# Design review: a nanobody against the enamine deaminase RidA

The target was RidA from Pseudomonadota, an enzyme that breaks down reactive enamine and imine intermediates of metabolism. The site combined a short helical stretch with the loops around it.

Target sequence: MSKIERLRLPEDDATFGSNRIFDLFQYSPAVTANGLVFVAGQIGLRADGSIPEDSKEQIEVAFRRIEAVLQHLDLDFTDVVELVSYHVDIGSQLATFREVKERYIRSDFPAWTILGVASLARPELIVEIKVVAATRK

Starting nanobody: QVQLQESGGGLVQAGGSLRLSCAASGSTSGIIDMGWYRQAPGKLRELVAAIARNGRTYYADSVKGRFTISRDNAKNTVYLQMNSLKAEDTAVYYCNAFALEGGKIYDYWGQGTQVTVSS

Predicted starting complex, target first:
Amino acid sequence: MSKIERLRLPEDDATFGSNRIFDLFQYSPAVTANGLVFVAGQIGLRADGSIPEDSKEQIEVAFRRIEAVLQHLDLDFTDVVELVSYHVDIGSQLATFREVKERYIRSDFPAWTILGVASLARPELIVEIKVVAATRK
Amino acid sequence: QVQLQESGGGLVQAGGSLRLSCAASGSTSGIIDMGWYRQAPGKLRELVAAIARNGRTYYADSVKGRFTISRDNAKNTVYLQMNSLKAEDTAVYYCNAFALEGGKIYDYWGQGTQVTVSS
Repeated sequence: MSKIERLRLPEDDATFGSNRIFDLFQYSPAVTANGLVFVAGQIGLRADGSIPEDSKEQIEVAFRRIEAVLQHLDLDFTDVVELVSYHVDIGSQLATFREVKERYIRSDFPAWTILGVASLARPELIVEIKVVAATRK
Repeated sequence: QVQLQESGGGLVQAGGSLRLSCAASGSTSGIIDMGWYRQAPGKLRELVAAIARNGRTYYADSVKGRFTISRDNAKNTVYLQMNSLKAEDTAVYYCNAFALEGGKIYDYWGQGTQVTVSS
């Protein structure tokens, strides 16, 4: 029988900085159920509250946040089975996004859905990335 | 646009207290939470405390039990009561607000106020 587990990050996590956003908007960074980990969409938000203006850096921060969630669960990107990426102005980003994605996902490629969207929740955001991972064993 | 103005910083002896204020002006109806970050010399900026419009609070572990955040919705002002101050609380304290405007979340920052805790 599977247990539902909701991740809470350390209050001083080096990548996220705090659980403020999760507490204010009442959601979890990740939820594990039935052998799958559902990672909330991650954005290019630094621990100090800033969002990079440079698109490559913003994409890198989003991937770094996913990596941090996976690491807290003793997983890595080879455990990711599905990736959905949402892009403001996808035509200007695709090459840069693929370059960064290649550095984090080198094998065991997930199912990938890629979408252009009119906007994301904050005006500075160009990308949001949602993943589902499988727990080991 | 939202403008944030901090006040109440200064020099205080260890063990003492200070009360910081942050007043929001401009397009304030969309503010959904306000809070305080701090940055000590040579360190990264860190969240200290936050309070949502509905009264829900967050505190960093390092300040729990010593600091209290509160808000006056009528004045669009938040307060940080800092008790039992320690040398490690010395930092510039920045007010921060999230606002929901036109379906998007905006992040606003004050200019900062210096808090210095002397031995």

The target's helical stretch supplied R20, I21, D23, L24 and F25. Its loops added R8, E11, D12, S18 and N19, along with A47 to S50 and L120 to E124. Numbering runs sequentially along each chain and follows no antibody scheme. All structures and binding changes described here were computed from a model, and none was measured.

In the starting complex, target R20 was surrounded by nanobody residues D33, L47, A50, N96 and F98. The nanobody's I32 lay against target F25, while K104, I105 and Y106 in CDR3 ran along the target loop from A121 to P123. The starting design served as the first lead, and each step was made on the current lead and compared with it.

## 1. M34V

The change M34V, in CDR1, gave higher predicted affinity and was carried forward. Methionine and valine both made only marginal contact with target R20, so direct contacts did not explain the gain. Elsewhere, nanobody Y58 gained a hydrogen bond to the backbone of target E11, and nanobody D107 came near the similarly charged target E124. Position 34 usually faces the core of a nanobody, so the compact, branched valine may have helped by adjusting how CDR1 sat.

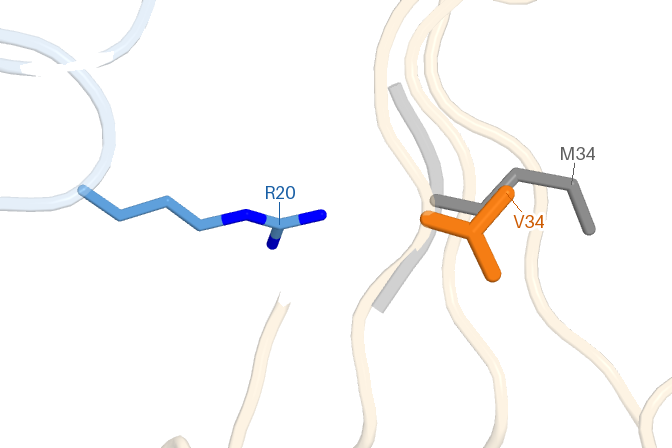
M34V beside target R20, with the old side chain in gray, the new one in orange and the target in blue. In every panel, a dashed line is a polar contact in that particular model; the description keeps to bonds found in a majority of the models.

## 2. V34P

With V34P at the same position, predicted binding was much weaker, and valine stayed. Proline also only grazed target R20, but its neighbor D33 exchanged a salt bridge to that arginine for a backbone hydrogen bond. Proline restricts the backbone and lacks an amide hydrogen, so it may have distorted the end of CDR1. New polar contacts from nanobody Y37 to target R20 and from nanobody D107 to target R122 did not compensate.

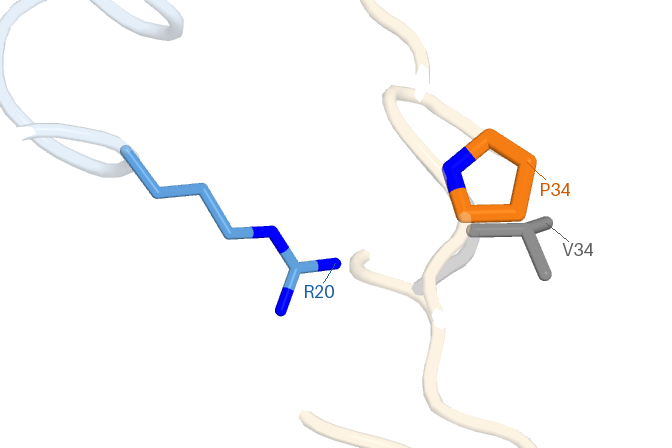
V34P shown with target R20.

## 3. V34Y and I105Q

Combining V34Y in CDR1 with I105Q in CDR3 underperformed badly in silico, and both changes were dropped. In the current lead, I105 rested against target F25 and shared a backbone hydrogen bond with target A121. The variant could not be placed reliably on the target, leaving its contacts unknown. Tyrosine may have crowded the nanobody core, or polar glutamine may have been a poor partner for F25, but the step did not separate these possibilities.

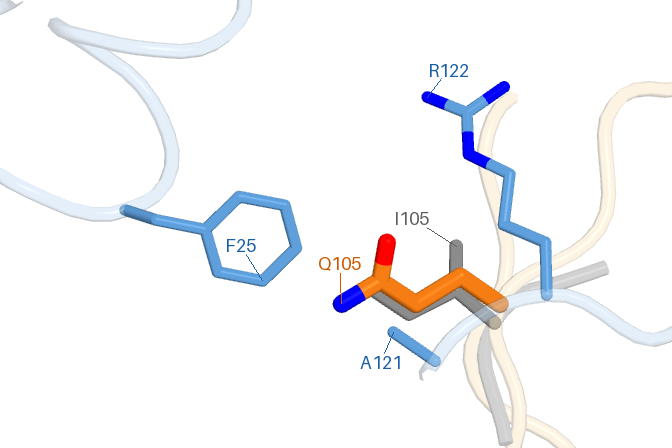
I105Q with target F25, A121 and R122.

## 4. Y58H and F98H

Predicted affinity was lower with Y58H in CDR2 and F98H in CDR3, so neither was kept. F98 had packed against target R20, I21, L24 and R122, whereas H98 only brushed the arginines. At position 58, contacts with target E11 and S18 gave way to packing on N19 and R20 and a hydrogen bond to D23. Lost hydrophobic packing at position 98 was a plausible cause, although either histidine could have contributed.

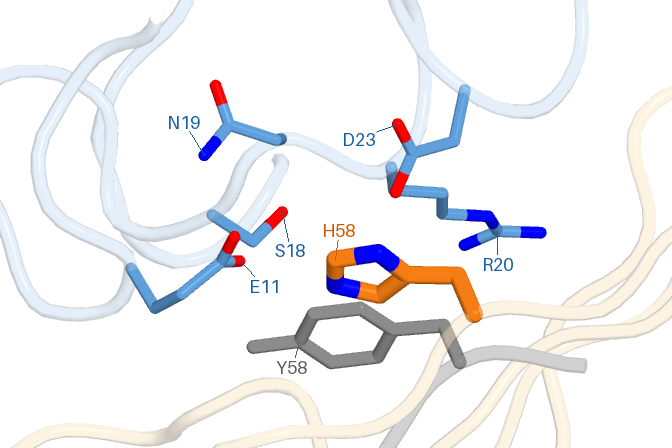
Y58H among target E11, S18, N19, R20 and D23.

## 5. F98E

F98E alone made predicted binding far weaker and was discarded. No dependable arrangement of the complex emerged. Glutamate might seem a natural partner for target R20 and R122, but phenylalanine had also covered the nonpolar target residues I21 and L24. The change probably removed that cover and put a charge where shedding water would be costly.

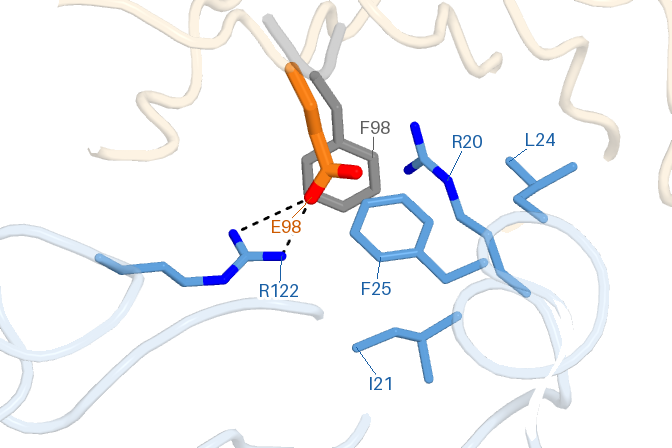
F98E with target R20, I21, L24, F25 and R122.

## 6. I32L

I32L in CDR1 left predicted affinity essentially unchanged, and the current lead kept isoleucine. Both side chains lay against target L24 and F25. They are alike in size and hydrophobicity, which suggested that this patch accepted aliphatic cover with little regard for where the side chain branched.

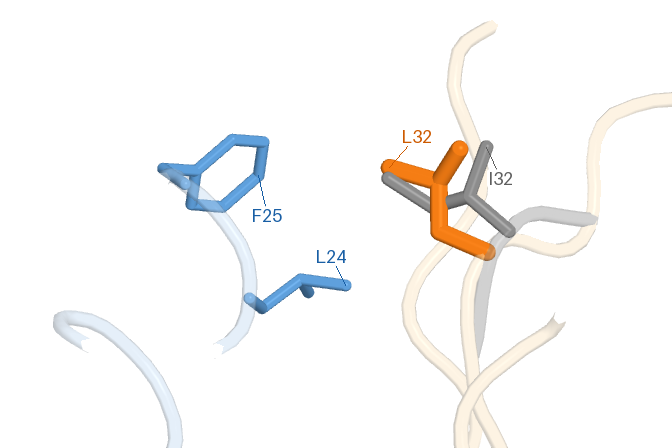
I32L next to target L24 and F25.

## 7. F98Q

The CDR3 change F98Q underperformed in silico by a wide margin, so phenylalanine remained. Glutamine made only glancing contact with target R20, F25 and R122, and the packing against I21 and L24 disappeared. Nanobody Y37 and Y58 picked up contacts with target R20 without rescuing the design. Since a neutral replacement also fared poorly, charge alone seemed unlikely to explain step 5. Every replacement tried here was consistent with a need for a large nonpolar side chain.

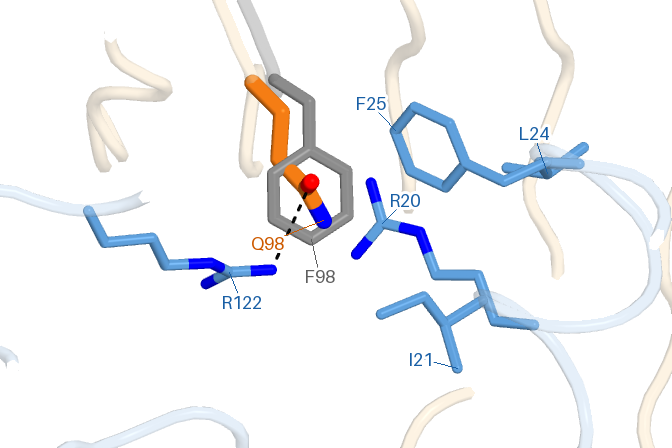
F98Q amid target R20, I21, L24, F25 and R122.

## 8. G35Q and K104E

G35Q in CDR1 together with K104E in CDR3 gave much lower predicted affinity, and the pair was set aside. G35 had been at the fringe of target R20, and K104 had leaned on target P123. The variant's placement was too uncertain for new contacts to be read. Glutamine may have lacked room where glycine had been, or glutamate may have been repelled by nearby target E124. Neither change was isolated.

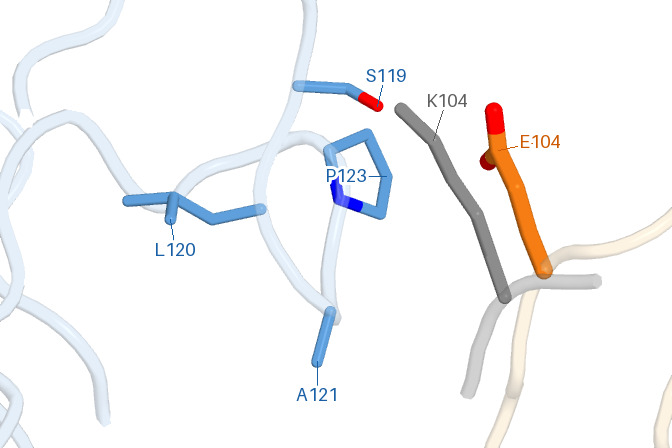
K104E beside target S119, L120, A121 and P123.

## 9. A50I and Y58R

The CDR2 changes A50I and Y58R produced weaker predicted binding and were not retained. I50 still touched target R20, as alanine had, but nanobody L47 lost its contact with that arginine. R58 gave up tyrosine's contacts with target E11 and S18 and formed a salt bridge with target D23, while also approaching the positive target R8. Crowding around R20, repulsion from R8 or both may have outweighed the new salt bridge.

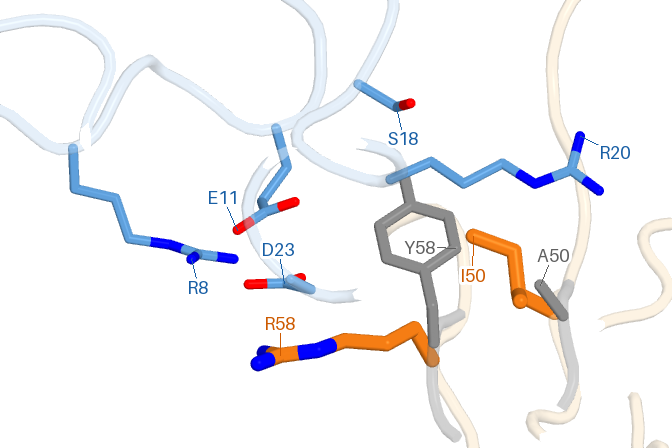
Y58R and A50I with target R8, E11, S18, R20 and D23.

## 10. Y106V

Predicted affinity was far lower after Y106V in CDR3, and tyrosine was kept. Y106 had rested on target P123, while valine made no consistent contact with the target. The hydrogen bond from nanobody Y58 to target E11 also disappeared. Aromatic rings pack well against proline, and valine was probably too short to reach it.

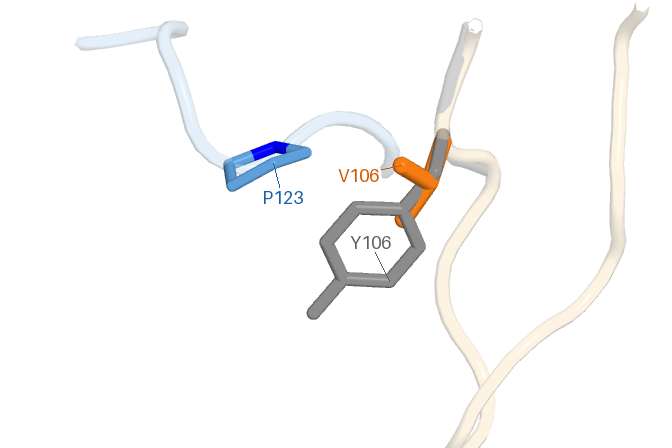
Y106V shown with target P123.

## 11. R56L

R56L in CDR2 performed about as well as the current lead in silico and was not adopted. Arginine had only skimmed target D23 and Q26, whereas leucine packed against D23. Nanobody Y37 gained contact with target G49, and nanobody Y58 lost its hydrogen bond to target E11. Either these shifts offset each other or position 56 contributed little.

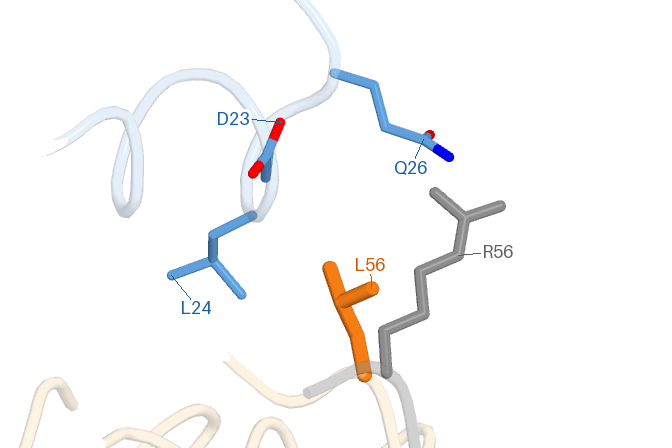
R56L near target D23, L24 and Q26.

## 12. D107S

With D107S in CDR3, predicted binding was weaker, so aspartate stayed. Serine removed the negative charge near target E124 and made light contact with target R122. Nanobody Y37 and I105 also gained contacts with target R20 and R122, respectively. These apparently favorable shifts did not explain the result. Aspartate may have offered a longer-range attraction to R122 or helped to shape CDR3.

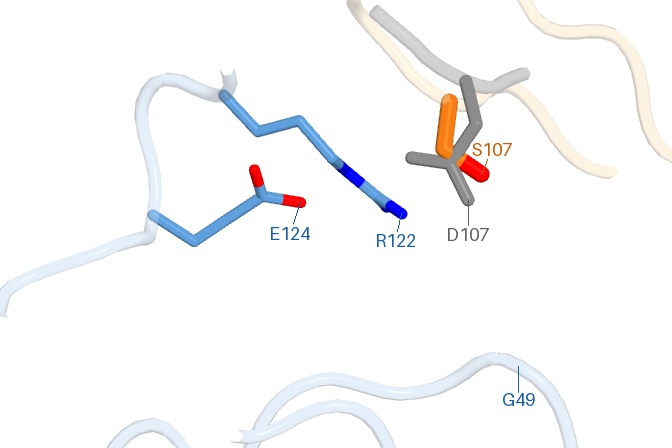
D107S with target G49, R122 and E124.

## 13. I105T and D107A

The CDR3 pair I105T and D107A underperformed severely in silico and was dropped. The model found no reliable binding position, so the fate of I105's contacts with target F25 and A121 was unknown. Threonine offers less nonpolar surface than isoleucine, and replacing D107 had already proved costly in step 12. Either loss could have mattered.

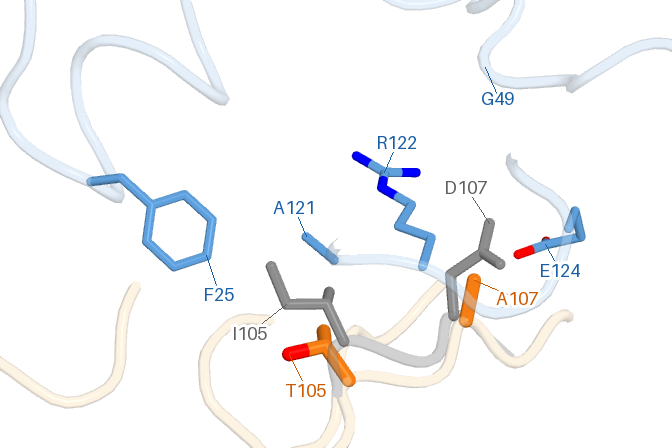
I105T and D107A laid onto the earlier design's pose, with target F25, G49, A121, R122 and E124.

## 14. D33S and K104L

D33S in CDR1 with K104L in CDR3 outperformed the current lead in silico, and both changes joined M34V. Serine replaced the salt bridge to target R20 with a hydrogen bond and preserved the contact with target L24. Leucine settled against target A121, whereas lysine had touched P123. Nearby, nanobody I105 gained packing on target R122, and nanobody D107 left the vicinity of target E124 to form a salt bridge with R122.

A nonpolar residue at 104 may have seated CDR3 better along the target loop, but the gain could not be assigned to either change alone. The salt bridge from position 33 was dispensable, at least in this combination.

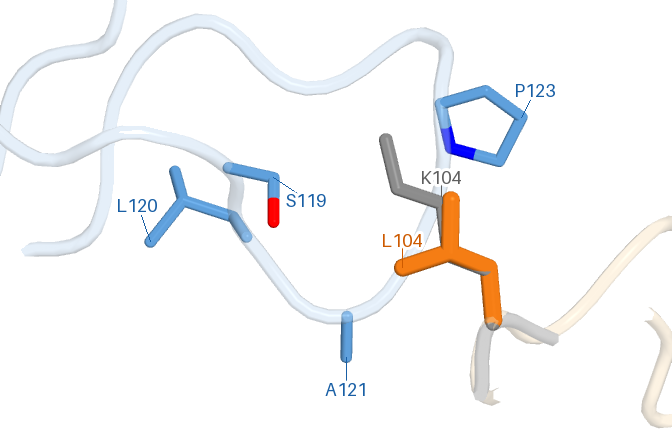
K104L alongside target S119, L120, A121 and P123.

## 15. G35D

G35D in CDR1 led to much weaker predicted binding, and glycine was retained. Where glycine had scarcely reached target R20, aspartate pressed against it and formed a salt bridge. However, nanobody N96 lost its hydrogen bond to R20, nanobody I32 lost contact with target L24, and nanobody D107 again lay near target E124. The added side chain probably disturbed an already close fit around the arginine. That reading also fitted step 8, where the variant carried glutamine at this position.

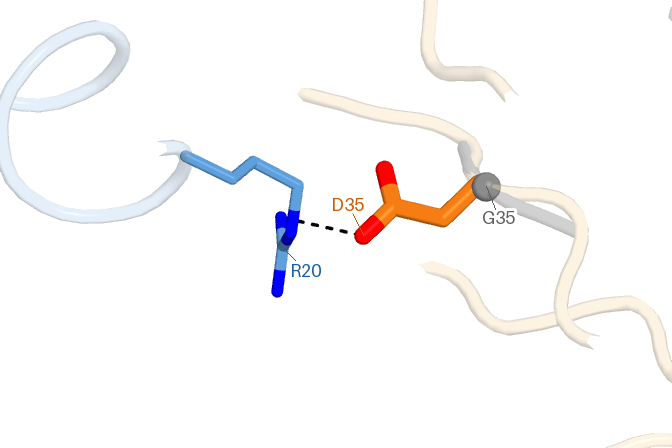
G35D beside target R20.

## 16. Y58L

Y58L in CDR2 gave higher predicted affinity and was kept. Tyrosine had touched target S18 and hydrogen-bonded to the backbone of target E11, while leucine packed against target N19 and R20. Nonpolar cover beside R20 was apparently worth more than that hydrogen bond. Histidine had reached N19 and R20 too in step 4, but it was more polar and came with F98H, which could have masked any benefit.

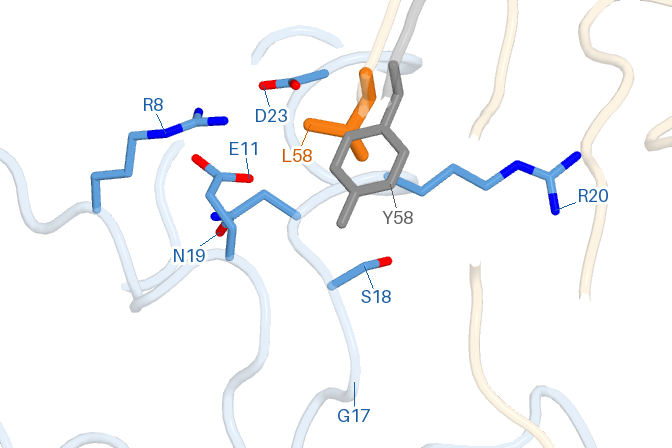
Y58L with target R8, E11, G17, S18, N19, R20 and D23.

## The final design

The best design overall came from step 16 and carried D33S, M34V, Y58L and K104L. Its predicted binding was far stronger than that of the starting nanobody, and its interface was modelled with confidence.

Final nanobody: QVQLQESGGGLVQAGGSLRLSCAASGSTSGIISVGWYRQAPGKLRELVAAIARNGRTLYADSVKGRFTISRDNAKNTVYLQMNSLKAEDTAVYYCNAFALEGGLIYDYWGQGTQVTVSS

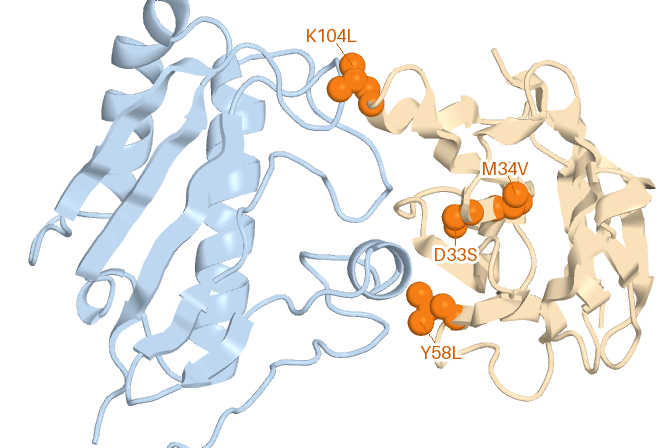
The whole final complex, with the target in pale blue, the nanobody in pale orange and the side chains that differ from the start as orange spheres.

## What this target wants from a binder

The predictions favored a close, uncharged enclosure for target R20. Nanobody S33 and N96 supplied hydrogen bonds, while L47, A50, L58 and F98 supplied packing. Phenylalanine at 98, which also covered target I21 and L24, was strongly preferred to polar replacements. Glycine at 35 appeared to leave necessary room, and valine was the best residue tried at 34.

They also favored nonpolar cover for target L24, F25 and the loop from A121 to P123. On the nanobody, that meant isoleucine or leucine at 32 and an aromatic ring at 106. Aliphatic residues suited 104 and 105, although the evidence there came only from paired changes. Aspartate was preferred to serine at 107, even though it lay near target E124 in the final model and its salt bridge to R122 had not persisted. Hydrogen bonds from nanobody R45 and I105 to the target backbone at D48 and A121 were present at both start and finish, but R45 was never varied.

The predictions argued against proline at nanobody position 34, added bulk at 35, polar residues at 98 and a short side chain at 106. They gave little support to adding salt bridges at the expense of existing contacts, since the variants that introduced them at 35 and 58 both had lower predicted affinity.